# Side-chain replacements in a minibinder against Acidaminobacter thioredoxin

A phenylalanine in a surface loop marks this site on the target, thioredoxin from Acidaminobacter. The binder is a 76-residue miniprotein that meets it with two helices. All structures and effects described here come from a prediction model rather than from measurement, and real binding may differ.

Target sequence: MPNLMIPIESKAHLTQLLESEEILVVYFSSVDCSVCHSVRPKLEALLSEVPVKIAQVESTKFVDIAGQHLIFAMPTVLIFQEGKEILRESRFIDFQKIERLMSLAFD

Starting binder: MSDEERKLKILVLEEAAKELKALKDAGGDEDMARLIVEEIISNAYKIMKAKGYDPNEEMKKVEEEIRRLLKEYESQ

Backbone model:
Amino acid sequence: MPNLMIPIESKAHLTQLLESEEILVVYFSSVDCSVCHSVRPKLEALLSEVPVKIAQVESTKFVDIAGQHLIFAMPTVLIFQEGKEILRESRFIDFQKIERLMSLAFD
Amino acid sequence: MSDEERKLKILVLEEAAKELKALKDAGGDEDMARLIVEEIISNAYKIMKAKGYDPNEEMKKVEEEIRRLLKEYESQ
């Protein structure tokens, strides 16, 4: 099954996912970001067989979440393990690095 | 200076360096490099304002270093 992104509805929603998921992928994007539109399907496809959730944060709507996580550029992919940030990729996303991290985490 | 403010300054500089390197590797031009740098600096100051940090001498040094990286990009 495709690993469809979960749109974040609130800061509490993201906090709940960070607490419940051993590994959580968080995708920061905005509707006016053309690069974000091309990256989103690539990330969903890359993680389609990986047992992780992908939370999507609309950064122009959730400025406080983006600020809390120090998001300087769009798109940004963060990966958390047990609530701690273990990967940060911005704008020019290194999909091989993400793939390698997922392989190590679920191997 | 707080641990969070120090982390912000480190991340801002690392992000700028990473994005300029990636842009050069992709064959991007100087106009794109300037836009990237201005966006990163602008977003860093927005985060500082939202968190109540005054721009200070250390952030100015980070901005100067980022602009030095941009000048290096433009000179190759």

In the starting model, binder residues L11, V12, E15, N43 and I47 surround that phenylalanine, target F72. The target's L70 lies to one side, and its R91 forms salt bridges with binder E19 and E39. Every replacement is made in the binder, on the best design so far.

## 1. L8I

One would expect the L8I mutant to bind about as tightly as the starting design. In helix 1, leucine only grazes target L70 and F72, while isoleucine rests against L70. Binder L11 and K18 lose contacts with target R88 and S90, to little net effect. The replacement is not kept.

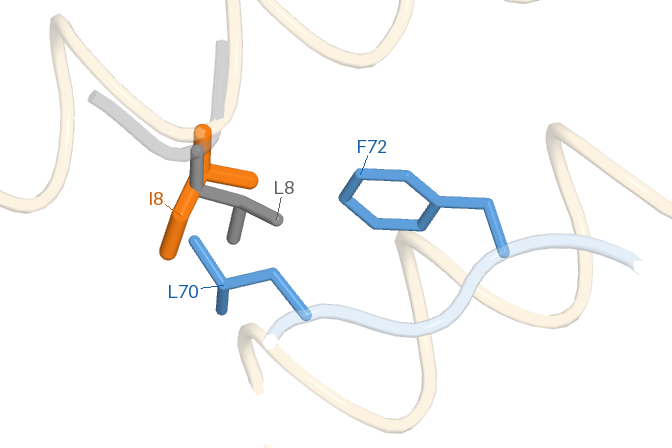
L8I beside target L70 and F72, with the old side chain in gray, the new one in orange and target residues in blue. Throughout, dashed lines are the polar contacts of just the one model drawn; only those that persist from model to model count as bonds in the text.

## 2. E39D and N43L

The model estimates that E39D with N43L diminishes binding. In helix 2, E39 originally pairs with target R91, while N43 lies against target F72 and hydrogen-bonds to its backbone. The mutant cannot be placed reliably. Aspartate has less reach and leucine's side chain cannot hydrogen-bond, so either could be responsible. Both are discarded.

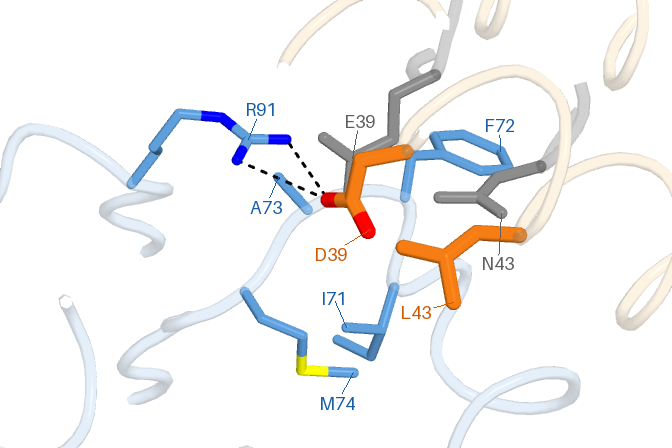
E39D and N43L with target I71, F72, A73, M74 and R91.

## 3. I47Y

Following I47Y, the binder is predicted to bind more weakly. The helix 2 isoleucine fits against target L70 and F72, whereas tyrosine leaves the binding arrangement uncertain. Its ring is probably too bulky for this hydrophobic space, and I47 stays.

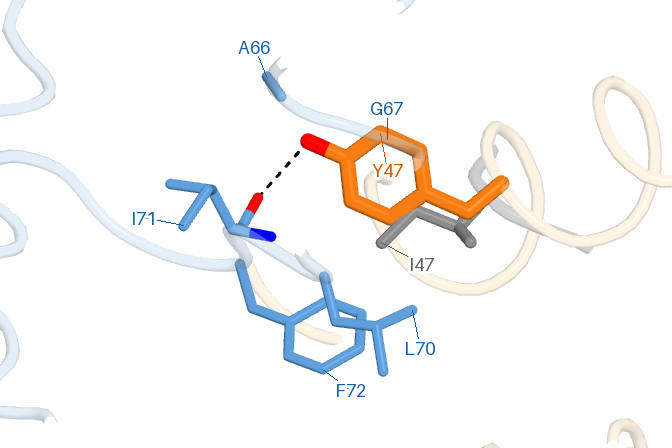
I47Y with target A66, G67, L70, I71 and F72.

## 4. E15S

The likely effect of E15S is that binding gets neither appreciably stronger nor weaker. Glutamate in helix 1 leans on target F72, which serine scarcely reaches. Binder K18 also loses its hydrogen bond to the target S90 backbone and approaches the like-charged target K97. These changes appear tolerable, but E15 is retained.

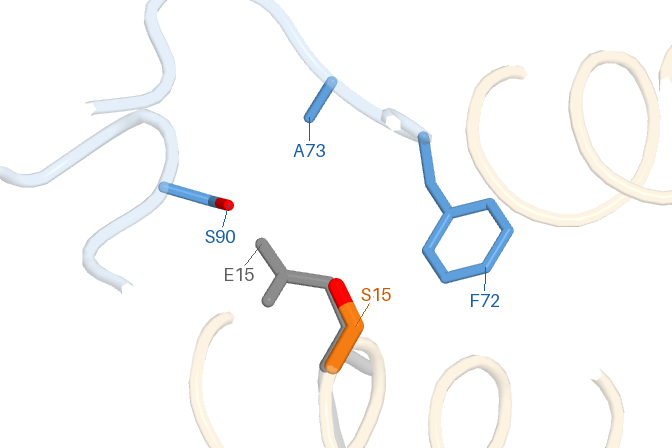
E15S with target F72, A73 and S90.

## 5. L11Y

With the starting design as the baseline, L11Y lowers predicted affinity. Leucine in helix 1 touches target L70, F72 and R88, but the mutant yields no dependable complex. A large ring may keep the helix from settling against the loop. The replacement is dropped.

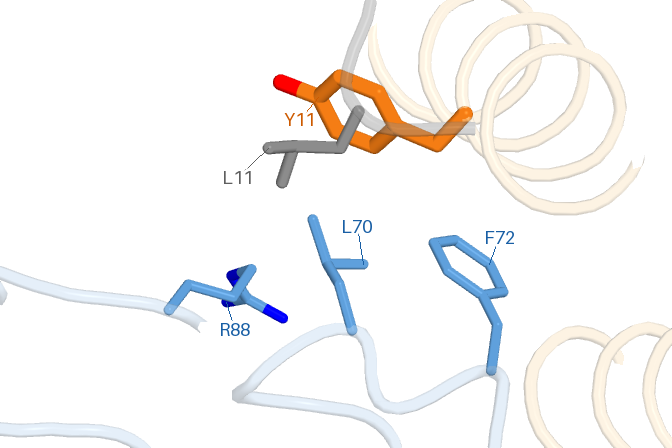
L11Y with target L70, F72 and R88.

## 6. V12A and A26R

One would expect the mutant carrying V12A and A26R to bind much more tightly. Both lie in helix 1. Alanine at position 12 preserves valine's contact with target F72, and arginine at 26 reaches target F92, where alanine had no lasting contact. Binder K18 shifts its hydrogen bond from the backbone of target S90 to that of R88.

A smaller residue may let the helix sit closer, and arginine's long side chain may help cover the F92 ring, but their contributions cannot be separated. This mutant becomes the best design so far.

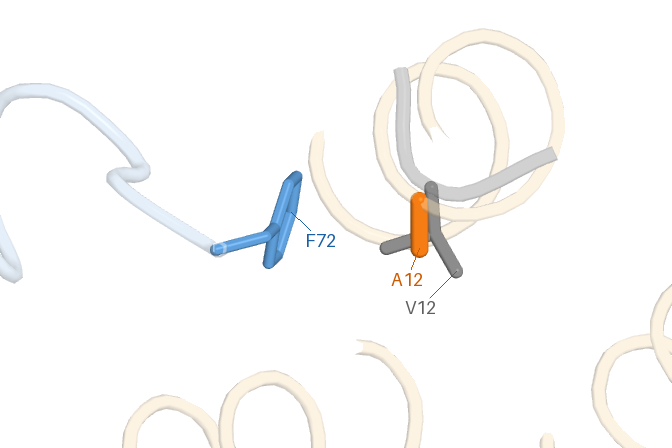
V12A beside target F72.

## 7. A33G

The model estimates that A33G diminishes binding. Neither residue makes steady contact with the target, so the contacts offer no explanation. Glycine may destabilize helix 2 by making its backbone more flexible. A33 stays.

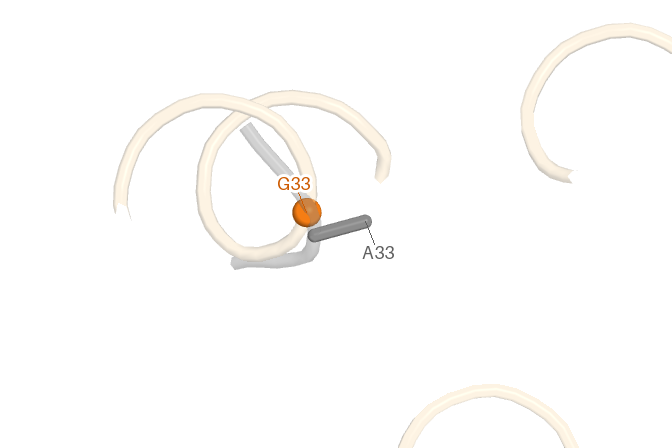
A33G, with no target residue close enough to be drawn.

## 8. N43L

Following N43L alone, the binder is predicted to bind far more weakly than the best design so far, and its placement becomes uncertain. Asparagine both touches target F72 and hydrogen-bonds to its backbone. Leucine is similar in size but would leave that backbone group without its partner, which suggests that the polar amide matters. N43 is retained.

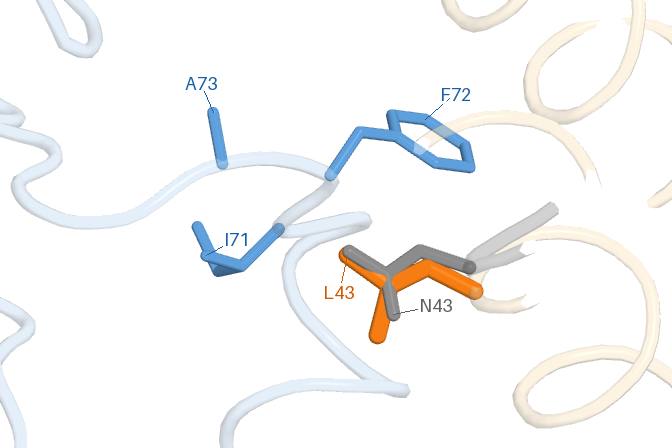
N43L with target I71, F72 and A73.

## 9. S42R

The likely effect of S42R is that binding stays about the same. Although it adjoins N43 in helix 2, this position has no persistent target contact as serine or arginine, which probably explains its tolerance of added size and charge. The replacement is not adopted.

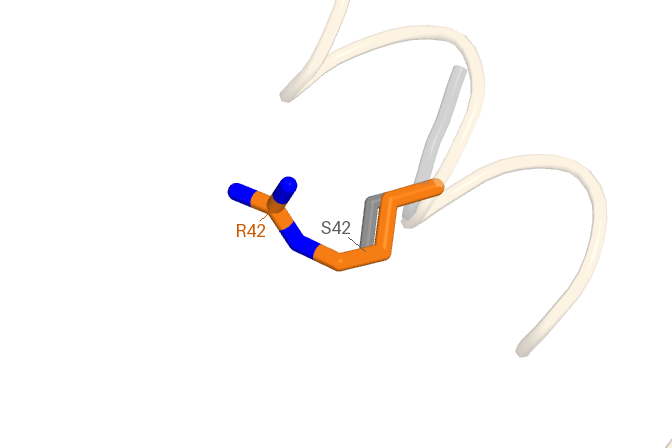
S42R, with no target residue near enough to be shown.

## 10. A44V

With the best design so far as the baseline, A44V lowers predicted affinity. Both residues touch target F72 from helix 2, so no lost contact accounts for the decline. Branched valine may crowd the ring or suit the helix less well. A44 stays.

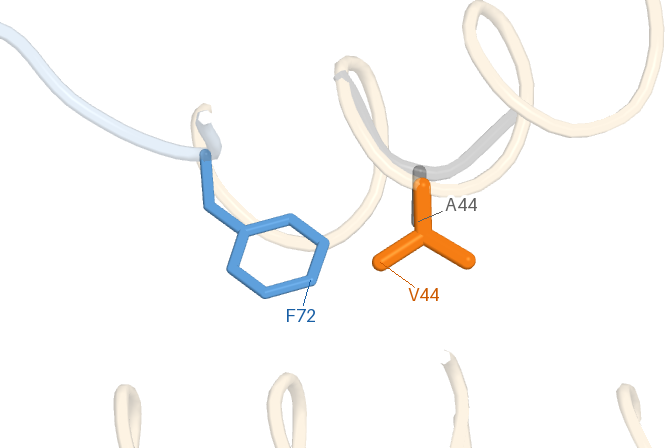
A44V beside target F72.

## 11. E39R

One would expect the E39R mutant to bind much more weakly than the best design so far. Glutamate forms a salt bridge with target R91, whereas arginine would put two positive charges together, and no reliable complex emerges. Together with the E39D double mutant, this is consistent with a need for both negative charge and reach. E39 is retained.

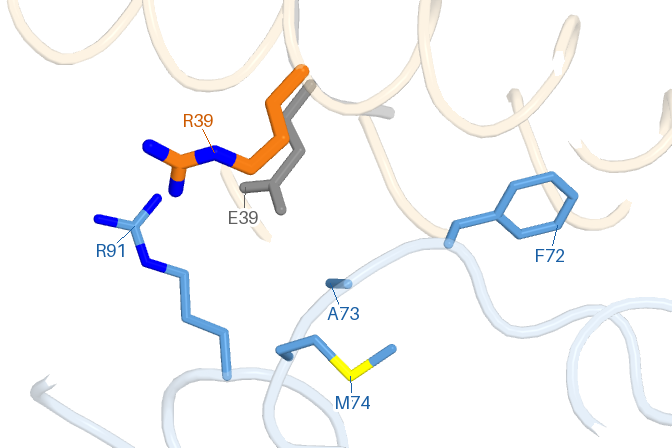
E39R with target F72, A73, M74 and R91.

## 12. K18R

The model estimates that K18R diminishes binding. Lysine in helix 1 hydrogen-bonds to the backbone of target R88, while arginine only brushes target R88, E89 and S90. The charge is conserved, so the broader end of arginine may simply fit this strand less well. K18 stays.

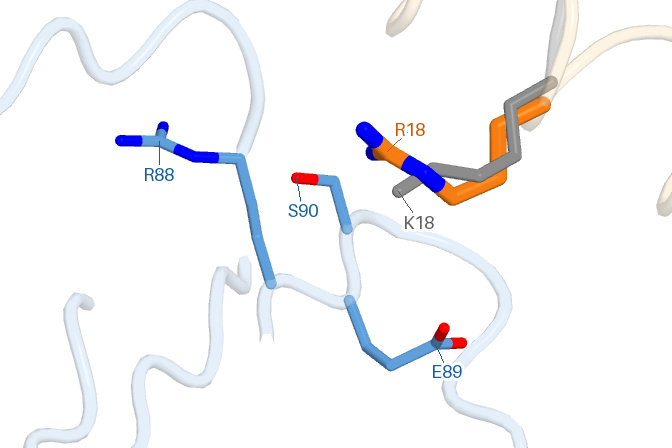
K18R with target R88, E89 and S90.

## 13. L8E and I40T

Following L8E and I40T, the binder is predicted to bind far more weakly. In the best design so far, L8 in helix 1 contacts target L70 and F72, and I40 in helix 2 also contacts F72. The mutant has no trustworthy placement. Both replacements bring polar groups to a hydrophobic patch, a plausible cause, though neither can be singled out. Both are discarded.

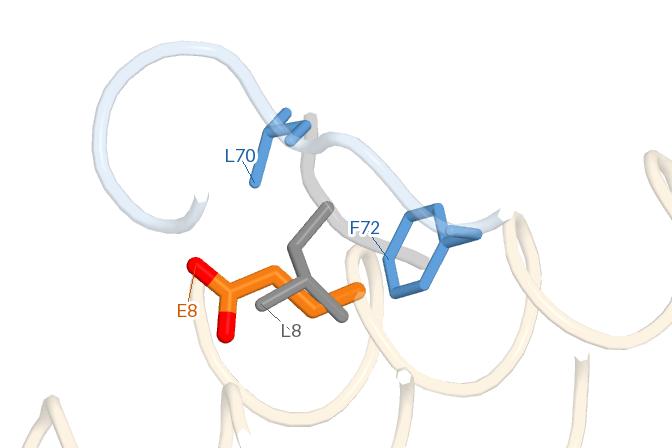
L8E with target L70 and F72.

## 14. E15D

The likely effect of E15D is that binding gets much weaker. Glutamate now lies along target F72 and hydrogen-bonds to target S90, whereas aspartate leaves the complex poorly defined. Serine was tolerated in the starting design, so shortening alone seems an insufficient explanation. Aspartate may hold its charge too near the ring while falling short of S90. E15 stays.

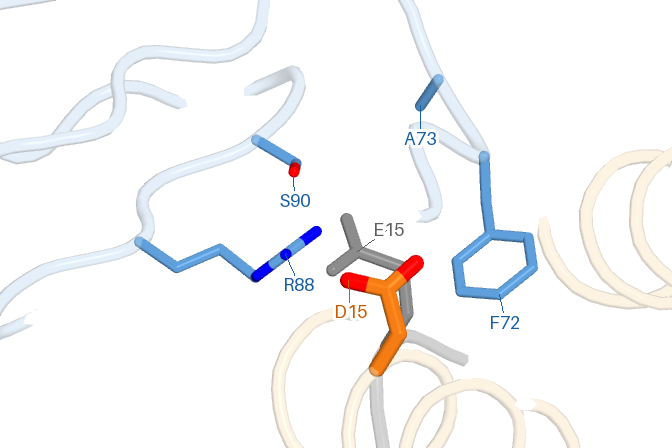
E15D with target F72, A73, R88 and S90.

## 15. E19L

With the best design so far as the baseline, E19L raises predicted affinity. Glutamate in helix 1 touches target R91 and forms a salt bridge with it, while leucine nestles against target S90 and R91. Binder E39 gains a contact with target A73 and a hydrogen bond to the target M74 backbone, though binder I36 loses touch with R91.

With E39 still available to pair with R91, nonpolar packing here appears to be worth more than a second salt bridge. E19L is carried forward.

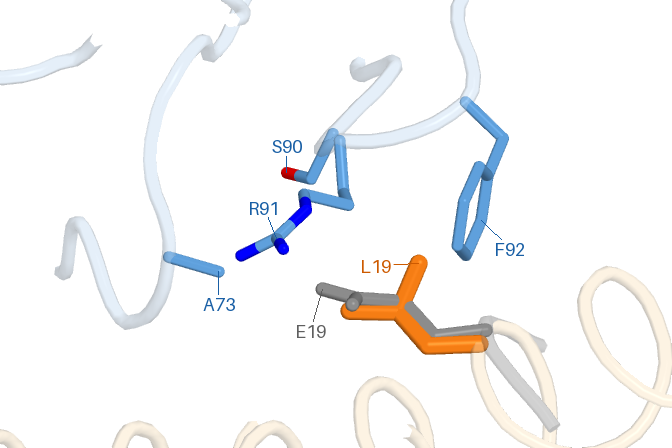
E19L with target A73, S90, R91 and F92.

## 16. L8V

One would expect the L8V mutant to bind about as tightly as the best design so far. Valine keeps leucine's contact with target F72 but loses that with L70, and binder K18 moves away from the like-charged target K97. As with isoleucine, the exact hydrophobic shape seems to matter little here. L8 is retained.

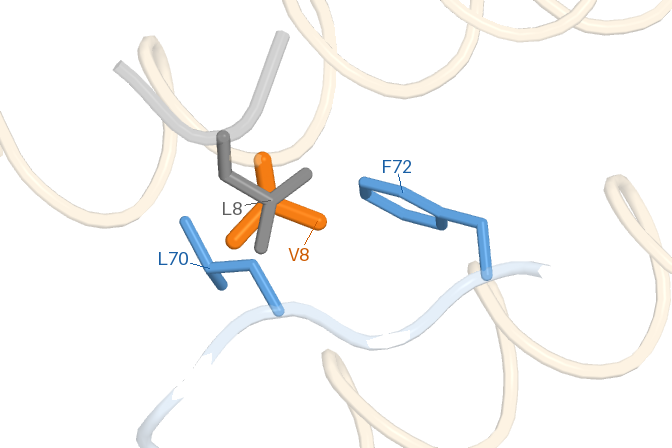
L8V with target L70 and F72.

## 17. L11A

The model estimates that L11A boosts binding. Like leucine, alanine touches target L70 and F72, and binder A50 now reaches target V63. Binder K7 loses contact with L70, while binder K18 loses both a salt bridge with target E89 and its unfavorable proximity to target K97. Given the result with tyrosine, less bulk here probably lets the helices seat better. L11A is kept.

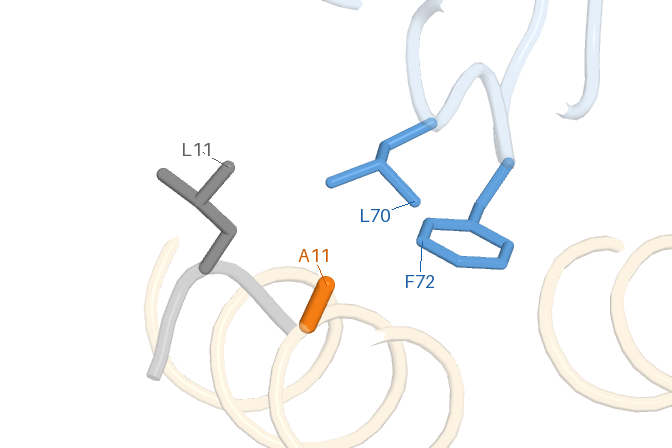
L11A with target L70 and F72.

## The best design

The best design overall carries L11A, V12A, E19L and A26R. It is predicted to bind far more strongly than the starting design, and its interface is modelled with confidence.

Final binder: MSDEERKLKIAALEEAAKLLKALKDRGGDEDMARLIVEEIISNAYKIMKAKGYDPNEEMKKVEEEIRRLLKEYESQ

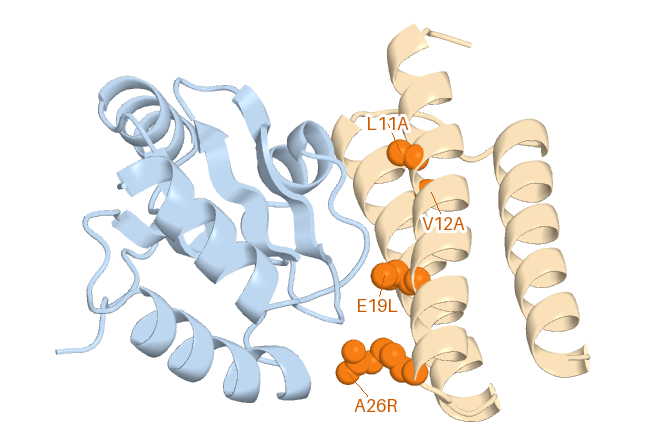
The final complex, with the target in pale blue, the binder in pale orange and side chains that differ from the start as orange spheres.

## What the target wants from a binder

The predictions favor a close-fitting, mostly nonpolar pocket around target F72. Alanine suits binder positions 11 and 44, and is accommodated at 12, although that replacement was tested only alongside A26R. Aliphatic residues at 8, 40 and 47 complete the pocket, with leucine, isoleucine and valine all tolerated at 8. A second hydrophobic surface, formed by binder L19, A22, L23, I36 and the long side chain of R26, covers target F92.

The favored polar contacts are asparagine at 43 for the target F72 backbone and glutamate at 39 for target R91 and the M74 backbone. Glutamate at 15 reaches target S90, though serine was tolerated there in the starting design.

The predictions argue against tyrosine at 11 or 47, valine at 44, leucine at 43, aspartate at 15, arginine at 18 or 39, glycine at 33, and making positions 8 and 40 polar together.